The target is a serine/threonine protein kinase from Streptomyces, or possibly one domain of it.

Target sequence: MTSPTARPSSPQAPQGYRIAKDPKGFALAVPEGFRRQVEGARVFYESSDGTYRIGIEEAAAGRGGPLAAQRRADASGPRDNPGYRDGRVSETTRNGRPAALREFTWDGLRDGKGDRRSFDLCWEEGGRRFDVWVSAPVGEAAQARRYFDAAVDTFVRR

Starting minibinder: MDERLKRIVDWIAKKMPEDEKEKFYKALSNEPSKEAQQILIDLVLKALGISPDSQKKIKKAVKKKKKFKDNEEFLREVLKLIHRPQKF

Folding the sequences together gives this model.
């Protein structure tokens, strides 16, 4: 049995990712090459060709916790995303705290890529609601889920 | 207009007051012109709640192309440039 040579210490991002220390007071792992965009209160990290979008939003916590928030978002889905369909809301946890996952399909706004699938995790922390989501074309949903898991698993407030 | 674009157009129009909706569909069906395209981009960006700073950037980027074969092509370029976070 050979000894391990060296163990790299944290805080390195997973291979192919970088840690984004965001001016809005959080950090998370995003894939290398993704560029930051801001629209209102929302922060996006987007691949260069627009295939994958990671979004982050912090807001005031609403009534009923993350599950109720996702159920309200599902109900308003047709208003918020063209062609919203196949919404699924499920309870889960994040770092031992209640969280809720919402998945859905929608039309997307860009030509030539077809419909999009989105994954959104909602949780509450310190009296605030957080959403982290990833959207991508339906055919890229497996990779989108991996980006989503990495973003959710590495997200920290600063 | 293909069915996907038609669905998006109708979804955007649904966010508009009735008088703006009428102007929107009329402008979209007109011959391409600066006037029709100005009406289209103003109404779309307003309906989607795009921030003033983002509206400036989108309008500047669309001007770089300058010519569109019809107002549908113009609208497709506008939609391509929107970074508004759809609610997922």
């Amino acid at each position: 049995m050979t000894s391990p040579t060296a163990r790299p210490s944290s805080p390195q991002a997973p291979q192919g990712y970088r840690i984004a220390k965001d001016p809005k007071g959080f950090a998370l792992a995003v894939p290398e090459g993704f560029r930051r965009q801001v629209e209102g209160a929302r922060v996006f990290y987007e691949s260069s060709d627009g295939t994958y979008r990671i979004g982050i939003e912090e807001a005031a916590a609403g009534r009923g916790g993350p599950l109720a928030a996702q159920r309200r978002a599902d109900a308003s889905g047709p208003r918020d995303n063209p062609g919203y369909r196949d919404g699924r809301v499920s309870e889960t946890t994040r770092n031992g705290r209640p969280a809720a996952l919402r998945e859905f399909t929608w039309d997307g706004l860009r030509d030539g890529k077809g419909d999009r699938r989105s994954f959104d995790l909602c949780w509450e922390e310190g009296g605030r609601r957080f959403d982290v989501w990833v959207s991508a074309p339906v055919g890229e949903a497996a990779q989108a889920r991996r980006y989503f898991d990495a973003a959710v698993d590495t997200f920290v407030r600063r | 207009m293909d069915e996907r674009l038609k669905r998006i157009v109708d979804w955007i129009a649904k966010k508009m007051p009735e008088d703006e909706k009428e102007k929107f569909y009329k402008a979209l069906s007109n011959e391409p012109s600066k006037e029709a395209q100005q009406i289209l981009i103003d109404l779309v960006l307003k309906a989607l709640g795009i921030s003033p700073d983002s509206q400036k950037k989108i309008k500047k980027a669309v001007k770089k192309k300058k010519k569109f074969k019809d107002n549908e092509e113009f609208l497709r370029e506008v939609l391509k440039l929107i970074h508004r976070p759809q609610k997922f």

All structures and effects on binding described here are computed predictions, not measurements.

## Design 1: three positive residues

What happens when the starting binder gives up three positive charges through R7→Y and K15→R in helix 1 and K87→L in its tail, with only the new arginine putting one back?

Prediction: The calculation strongly disfavors this design. Originally, binder R7 forms a salt bridge with target D107, K15 hydrogen-bonds to the backbone of target R79, and K87 rests against target R42. The variant cannot be placed reliably on the target, so its contacts offer no explanation. The starting design stays.

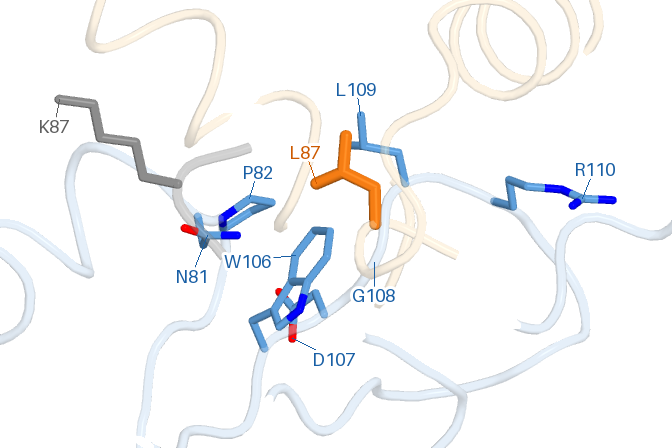
K87→L, with the variant laid onto the starting pose: old side chain gray, new one orange, and target residues, including N81, W106 and L109, blue. Only one of the repeated predictions is pictured each time, with dashes for its possible hydrogen bonds; only those that persist from model to model count as bonds in the text.

## Design 2: positions 83 and 88

How does the binder respond to H83→Q in helix 5 and F88→Y at its C-terminus?

Prediction: The pair is expected to enhance affinity. Binder F88 only grazes the target, whereas Y88 settles against target F104, W106, S118 and W133 and hydrogen-bonds to R102 and D120. Tyrosine plausibly suits this pocket by offering a ring to its aromatic residues and a hydroxyl to its charged ones. Binder Q83 gives up histidine's hydrogen bond to target E46 and lies against R110. Neither substitution is tested alone, and both enter the best design so far.

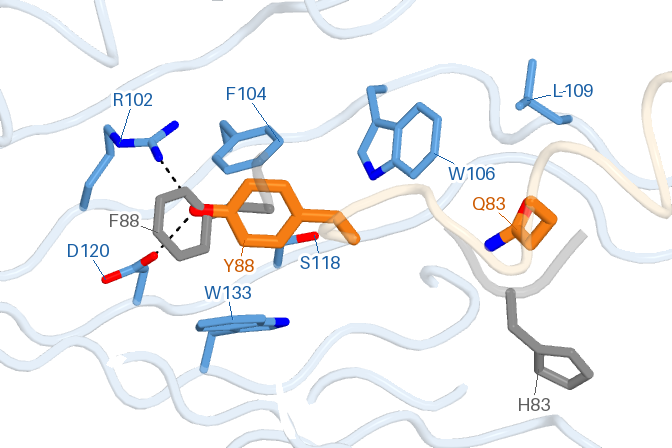
F88→Y and H83→Q, with target R102, F104, W106, D120 and W133.

## Design 3: histidine at the C-terminus

Can another ring, introduced by Y88→H, serve the binder in this pocket?

Prediction: It underperforms the best design so far in silico. H88 merely brushes target D80, N81 and W133, losing tyrosine's packing and hydrogen bonds. Neighboring binder residues also lose backbone hydrogen bonds to target R53 and W133. The smaller, more polar ring probably cannot span the pocket, which loosens the tail. Y88 stays.

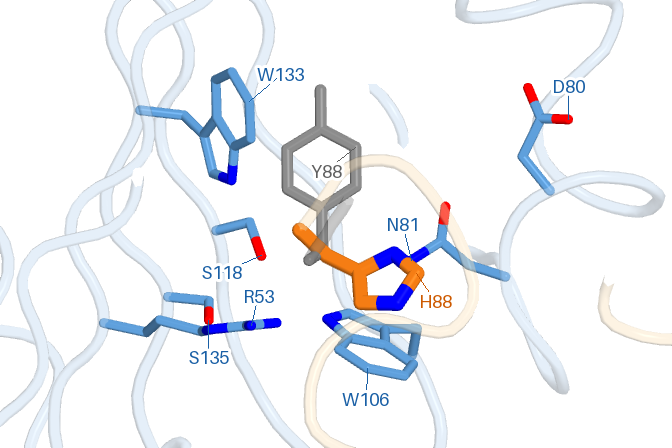
Y88→H, with target D80, N81, W106 and W133.

## Design 4: along helix 1

What do I8→D and K15→Q do to the binder's first helix and its fit?

Prediction: Affinity is expected to fall sharply, and neither substitution is kept. Binder I8 touches the nonpolar target residues P82 and L109. D8 still reaches L109 but brings a negative charge close to target D107, a likely source of repulsion. Binder Q15 also loses lysine's hydrogen bond to the backbone of target R79, so both changes may contribute.

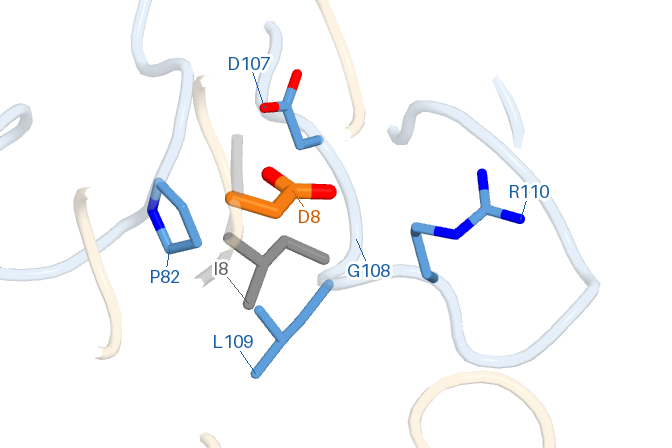
I8→D, with target P82, D107 and L109.

## Design 5: positions 76 and 87

What if R76→Q in helix 5 and K87→L in the tail make two binder side chains neutral?

Prediction: This design is heavily disfavored by the calculation and is set aside. In the best design so far, R76 forms a salt bridge with target D111, while K87 pairs with target D120 and D131. Q76 hardly reaches D111, and L87 moves over to target W106 and L109. The new hydrophobic contact seems a poor exchange for the lost charge pairs.

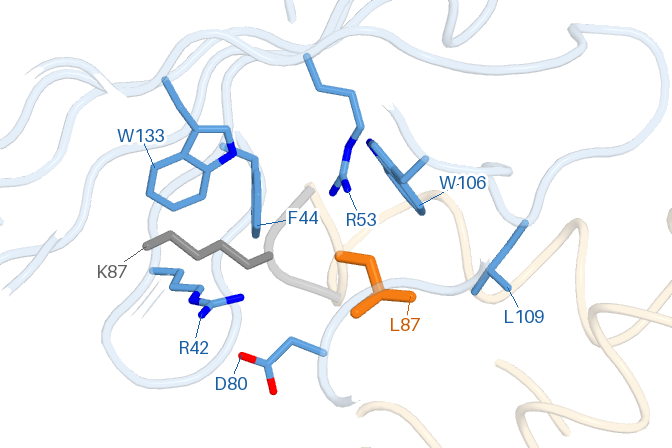
K87→L, with target R42, W106, L109 and W133.

## Design 6: the end of helix 5

Does it matter if the binder's last helix receives P85→V?

Prediction: Yes, valine outperforms proline in silico and is carried forward. P85 only skims target E39 and R42, while V85 rests on E39, a contact that binder R84 gives up. Binder K57 gains a salt bridge with E39, and binder I82 and Q83 now meet target L109 and W106, respectively. Releasing proline's backbone constraint may let this whole segment sit more comfortably.

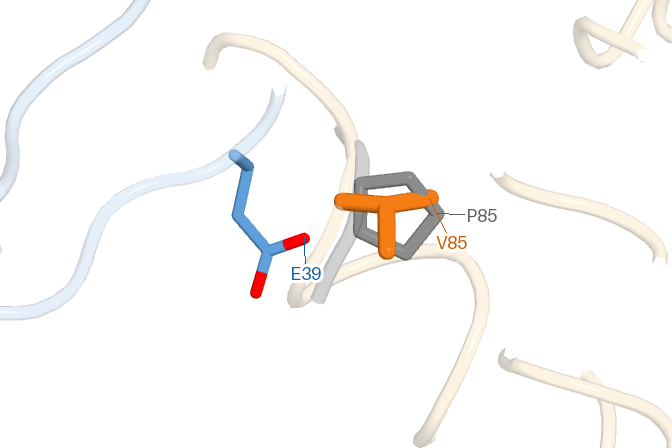
P85→V, with target E39.

## Design 7: position 84

What follows from R84→K, which exchanges one positive side chain for another in binder helix 5?

Prediction: Expected affinity is essentially unchanged. K84 loses arginine's hydrogen bond to target Q37 but keeps the one from its own backbone to target R53. This suggests that the Q37 contact adds little. The best design so far retains R84.

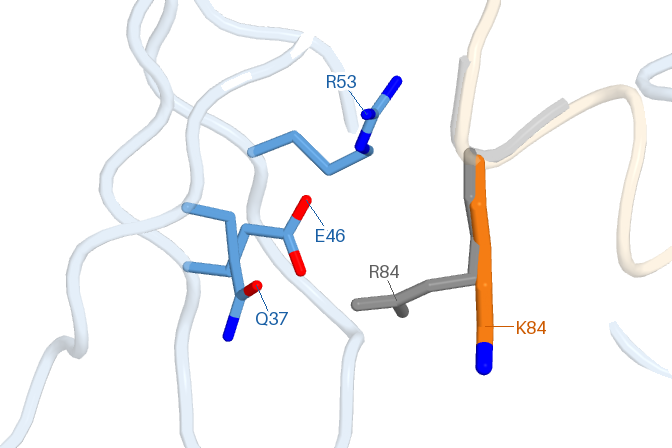
R84→K, with target Q37, E46 and R53.

## Design 8: both ends of the chain

How does the binder fare with R4→N in helix 1 and Y88→T in the tail?

Prediction: It underperforms by a wide margin in silico, so both substitutions are dropped. Binder R4 hydrogen-bonds to the backbone of target D107 and G114 and pairs with D115, whereas the shorter, neutral N4 just lies against target D111. Binder T88 keeps contact with target W106 and a backbone hydrogen bond to S135, but appears too small to fill the pocket or reach R102 and D120.

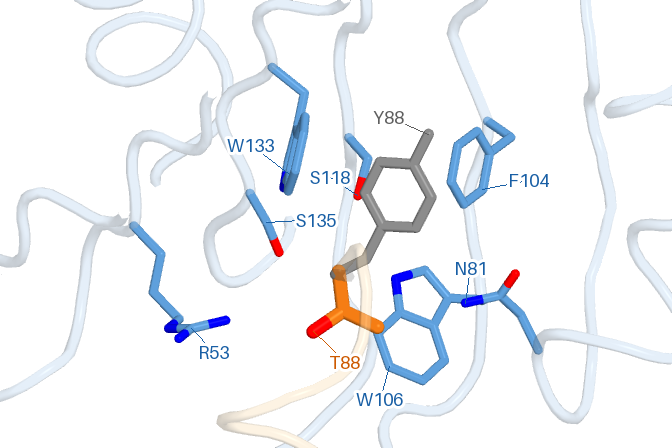
Y88→T, with target F104, W106, W133 and S135.

## Design 9: two glutamates and a glycine

What is the effect of K57→E in binder helix 4, together with R76→E and K87→G?

Prediction: The set is expected to reduce affinity greatly and is not adopted. Binder E57 loses the salt bridge to target E39, and E76 switches partners from target D111 to R110. With no side chain, binder G87 cannot pair with target D120 and D131 or lie against R42 and W133. New salt bridges to R110 apparently fail to offset these losses.

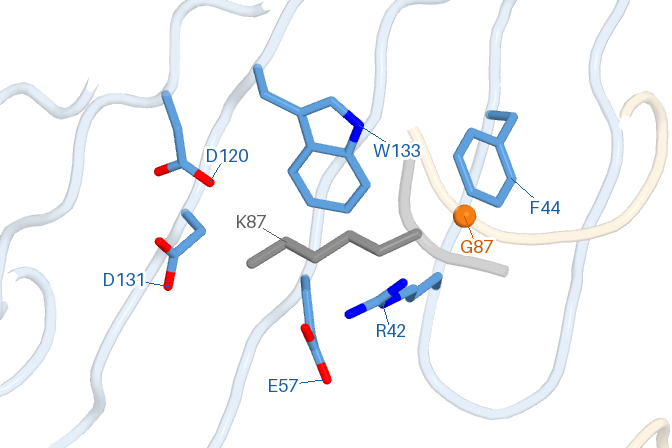
K87→G, with target R42, D120, D131 and W133.

## Design 10: positions 4, 8 and 87

How does the target accommodate a binder carrying R4→Q, I8→M and K87→W?

Prediction: The calculation strongly disfavors the combination, and the best design so far stands. Binder Q4 has no lasting contact, although M8 keeps target L109 and adds P82. Binder W87 lies against target N81, P82 and W106, abandoning lysine's salt bridges. As with leucine, nonpolar bulk seems not to replace the charge, though the lost R4 contacts could matter too.

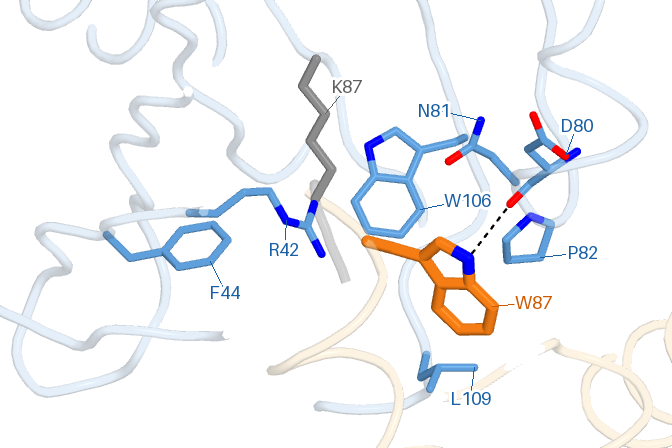
K87→W, with target D80, N81, P82 and W106.

## Design 11: positions 4, 80 and 86

What comes of combining R4→K in binder helix 1, K80→S in helix 5 and Q86→M in the tail?

Prediction: In silico, the result is about level with the best design so far. Binder K4 keeps arginine's polar partners, and S80 replaces a like-charge encounter with target R110 by a hydrogen bond. Binder M86 adds nonpolar contact with target W106 and L109, while Q83 loses a backbone hydrogen bond to target R53. The contacts do not clearly explain why the apparent gains bring no benefit. The set is not kept.

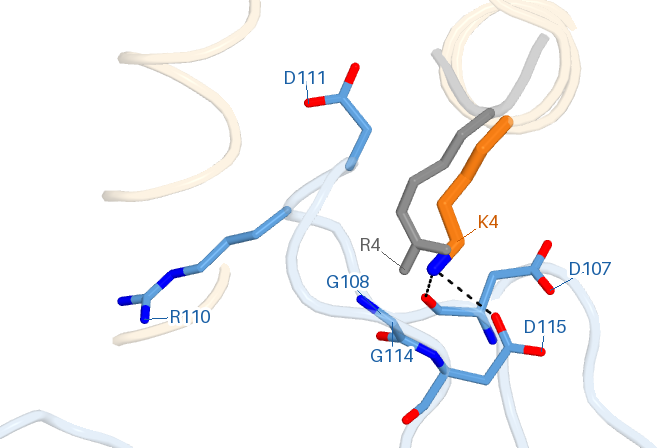
R4→K, with target D107, D111, G114 and D115.

## Design 12: positions 4, 76 and 86

What if the binder's R4→K and Q86→M come with R76→Y instead?

Prediction: This combination is favored by the calculation and becomes the best design so far. Binder Y76 gives up the salt bridge with target D111 but lies against both R110 and D111. Binder K4 hydrogen-bonds to the backbone of target D107 and R110, and M86 again covers target W106 and L109. A broad ring at 76 may suit this target loop, but design 11 also differs at position 80, so tyrosine cannot take sole credit.

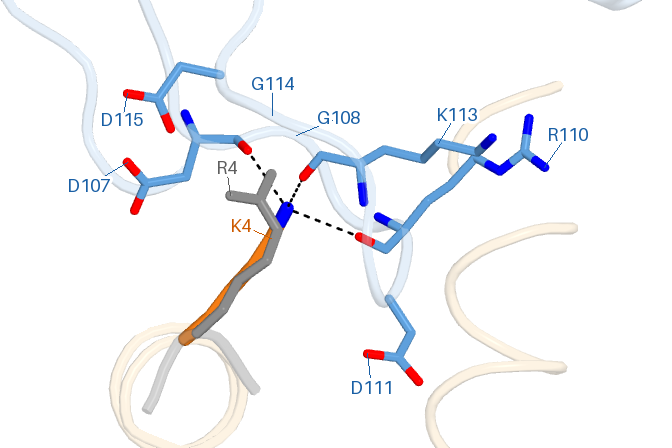
R4→K, with target D107, R110, G114 and D115.

## Design 13: positions 30 and 88

How do N30→G in a binder loop and Y88→F at the C-terminus affect the complex?

Prediction: A large drop in affinity is expected, and both are discarded. Binder position 30 makes no stable target contact before or after. Lacking the hydroxyl, F88 loses the hydrogen bonds to target R102 and D120 and shifts toward N81 and L109, while still touching W106. The hydroxyl probably holds the ring in the pocket, although glycine could also affect the binder's fold.

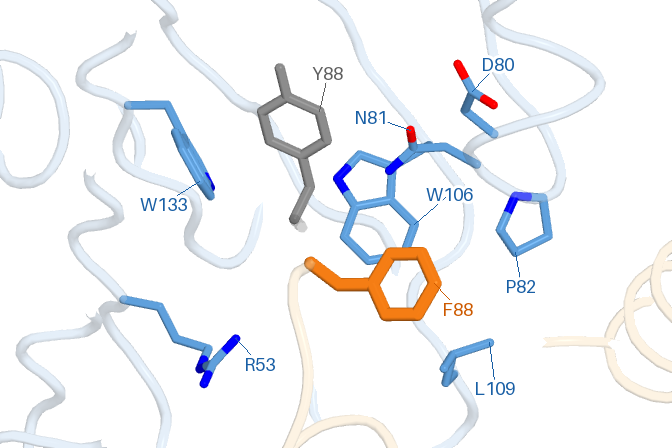
Y88→F, with target N81, W106, L109 and W133.

## Design 14: around the tail

What happens to the binder with V85→A, M86→Q and Y88→V?

Prediction: It falls far behind the best design so far in silico, and nothing is carried forward. Binder A85 no longer rests on target E39, and Q86 makes only glancing contacts where methionine covers target W106 and L109. Binder V88 touches target F104 and W106 but cannot hydrogen-bond through its side chain. Binder K87 also loses its salt bridge with target D120, suggesting a cost spread across the tail.

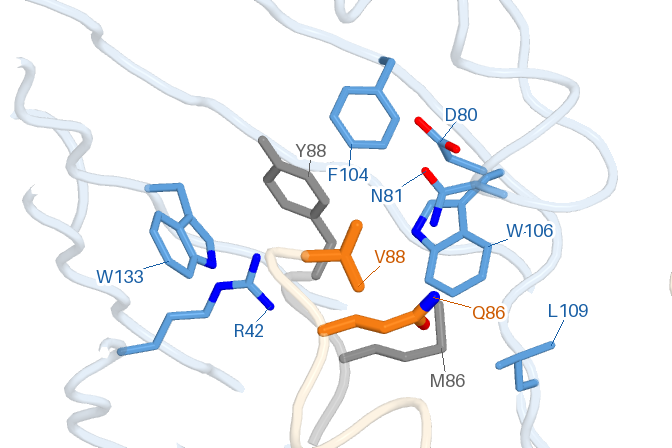
Y88→V and M86→Q, with target F104, W106, L109 and W133.

## Design 15: positions 8, 30 and 76

How does the binder take to the smaller residues of I8→V, N30→G and Y76→H?

Prediction: The calculation disfavors them, so they are left out. Binder V8 still touches target L109, and position 30 still has no steady partner. Binder H76 keeps target D111 but loses R110, and binder K4 loses its hydrogen bond to the R110 backbone. A looser hold on this loop is a plausible cause, though no substitution is isolated.

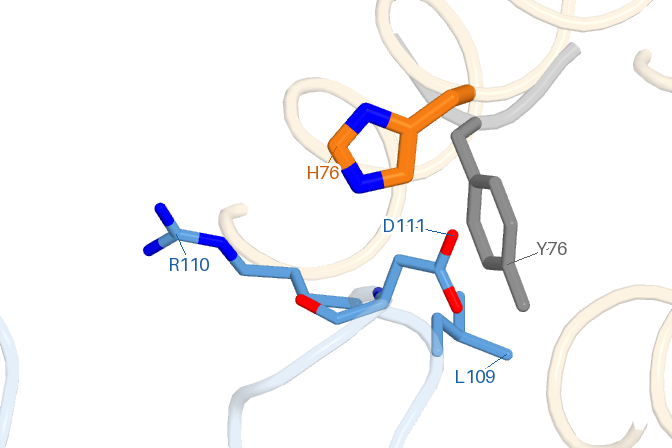
Y76→H, with target L109, R110 and D111.

## Design 16: neutral polar residues in helix 1

What do K4→Q, I8→S and K15→Q mean for the binder?

Prediction: Together they are expected to reduce affinity substantially, and none is retained. Binder Q4 rests on target L109 but loses lysine's hydrogen bonds to the backbone of D107 and R110. Binder S8 trades nonpolar contact with L109 for a hydrogen bond to its backbone. Binder Q15 and W11 both lack the earlier bonds to target R79. The new polar contacts seem unable to replace the helix's previous grip.

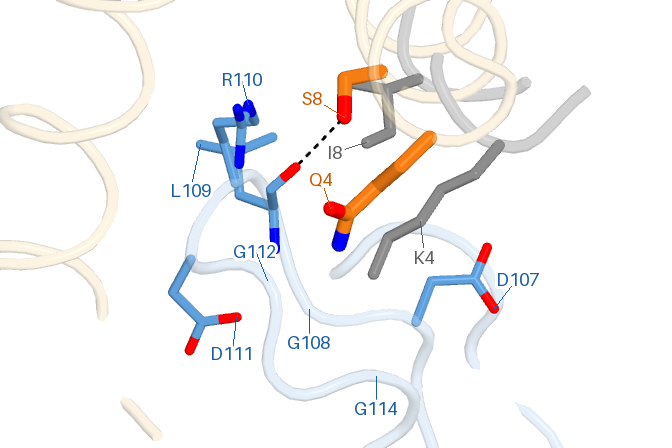
K4→Q and I8→S, with target D107, L109 and R110.

## What the predictions favor

The overall best is design 12, which far outperforms the starting binder in silico and carries R4→K, R76→Y, H83→Q, P85→V, Q86→M and F88→Y.

Final sequence: MDEKLKRIVDWIAKKMPEDEKEKFYKALSNEPSKEAQQILIDLVLKALGISPDSQKKIKKAVKKKKKFKDNEEFLYEVLKLIQRVMKY

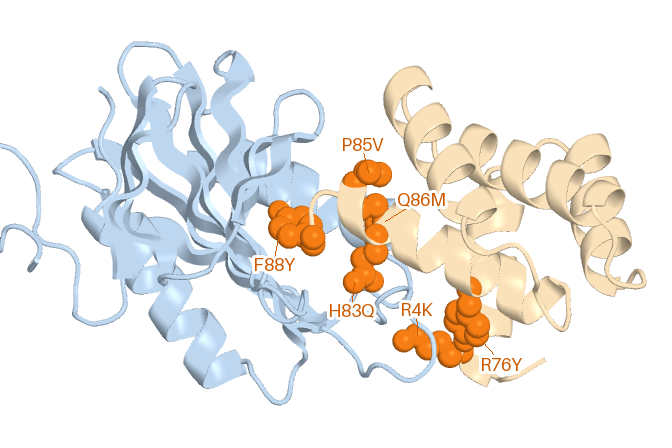
The final complex, with the target pale blue, the binder pale orange and side chains that differ from the start as orange spheres.

The predictions favor a binder anchored by its tail. Position 88 calls for tyrosine, with its ring among target F104, W106 and W133 and its hydroxyl available to R102 and D120. Binder position 87 suits lysine, which pairs with target E57, D120 and D131. Valine is preferred over proline at binder position 85, beside target E39.

The target's stretch from W106 to D111 offers a second hold. The favored binder covers target L109 with nonpolar I8, L79, I82 and M86, helped by Q83. It meets target D107 with positive K4 and R7, and lays Y76 against target R110 and D111. Nearby, binder W11 and K15 hydrogen-bond to the backbone of target R79.

The calculations argue against replacing binder Y88, even with phenylalanine, removing the positive charge at 4 or 87, putting a polar or acidic residue at 8, or using glutamine at 15. Most of these lessons come from combined substitutions, and only the preferences for tyrosine over histidine at 88 and valine over proline at 85 are shown in isolation.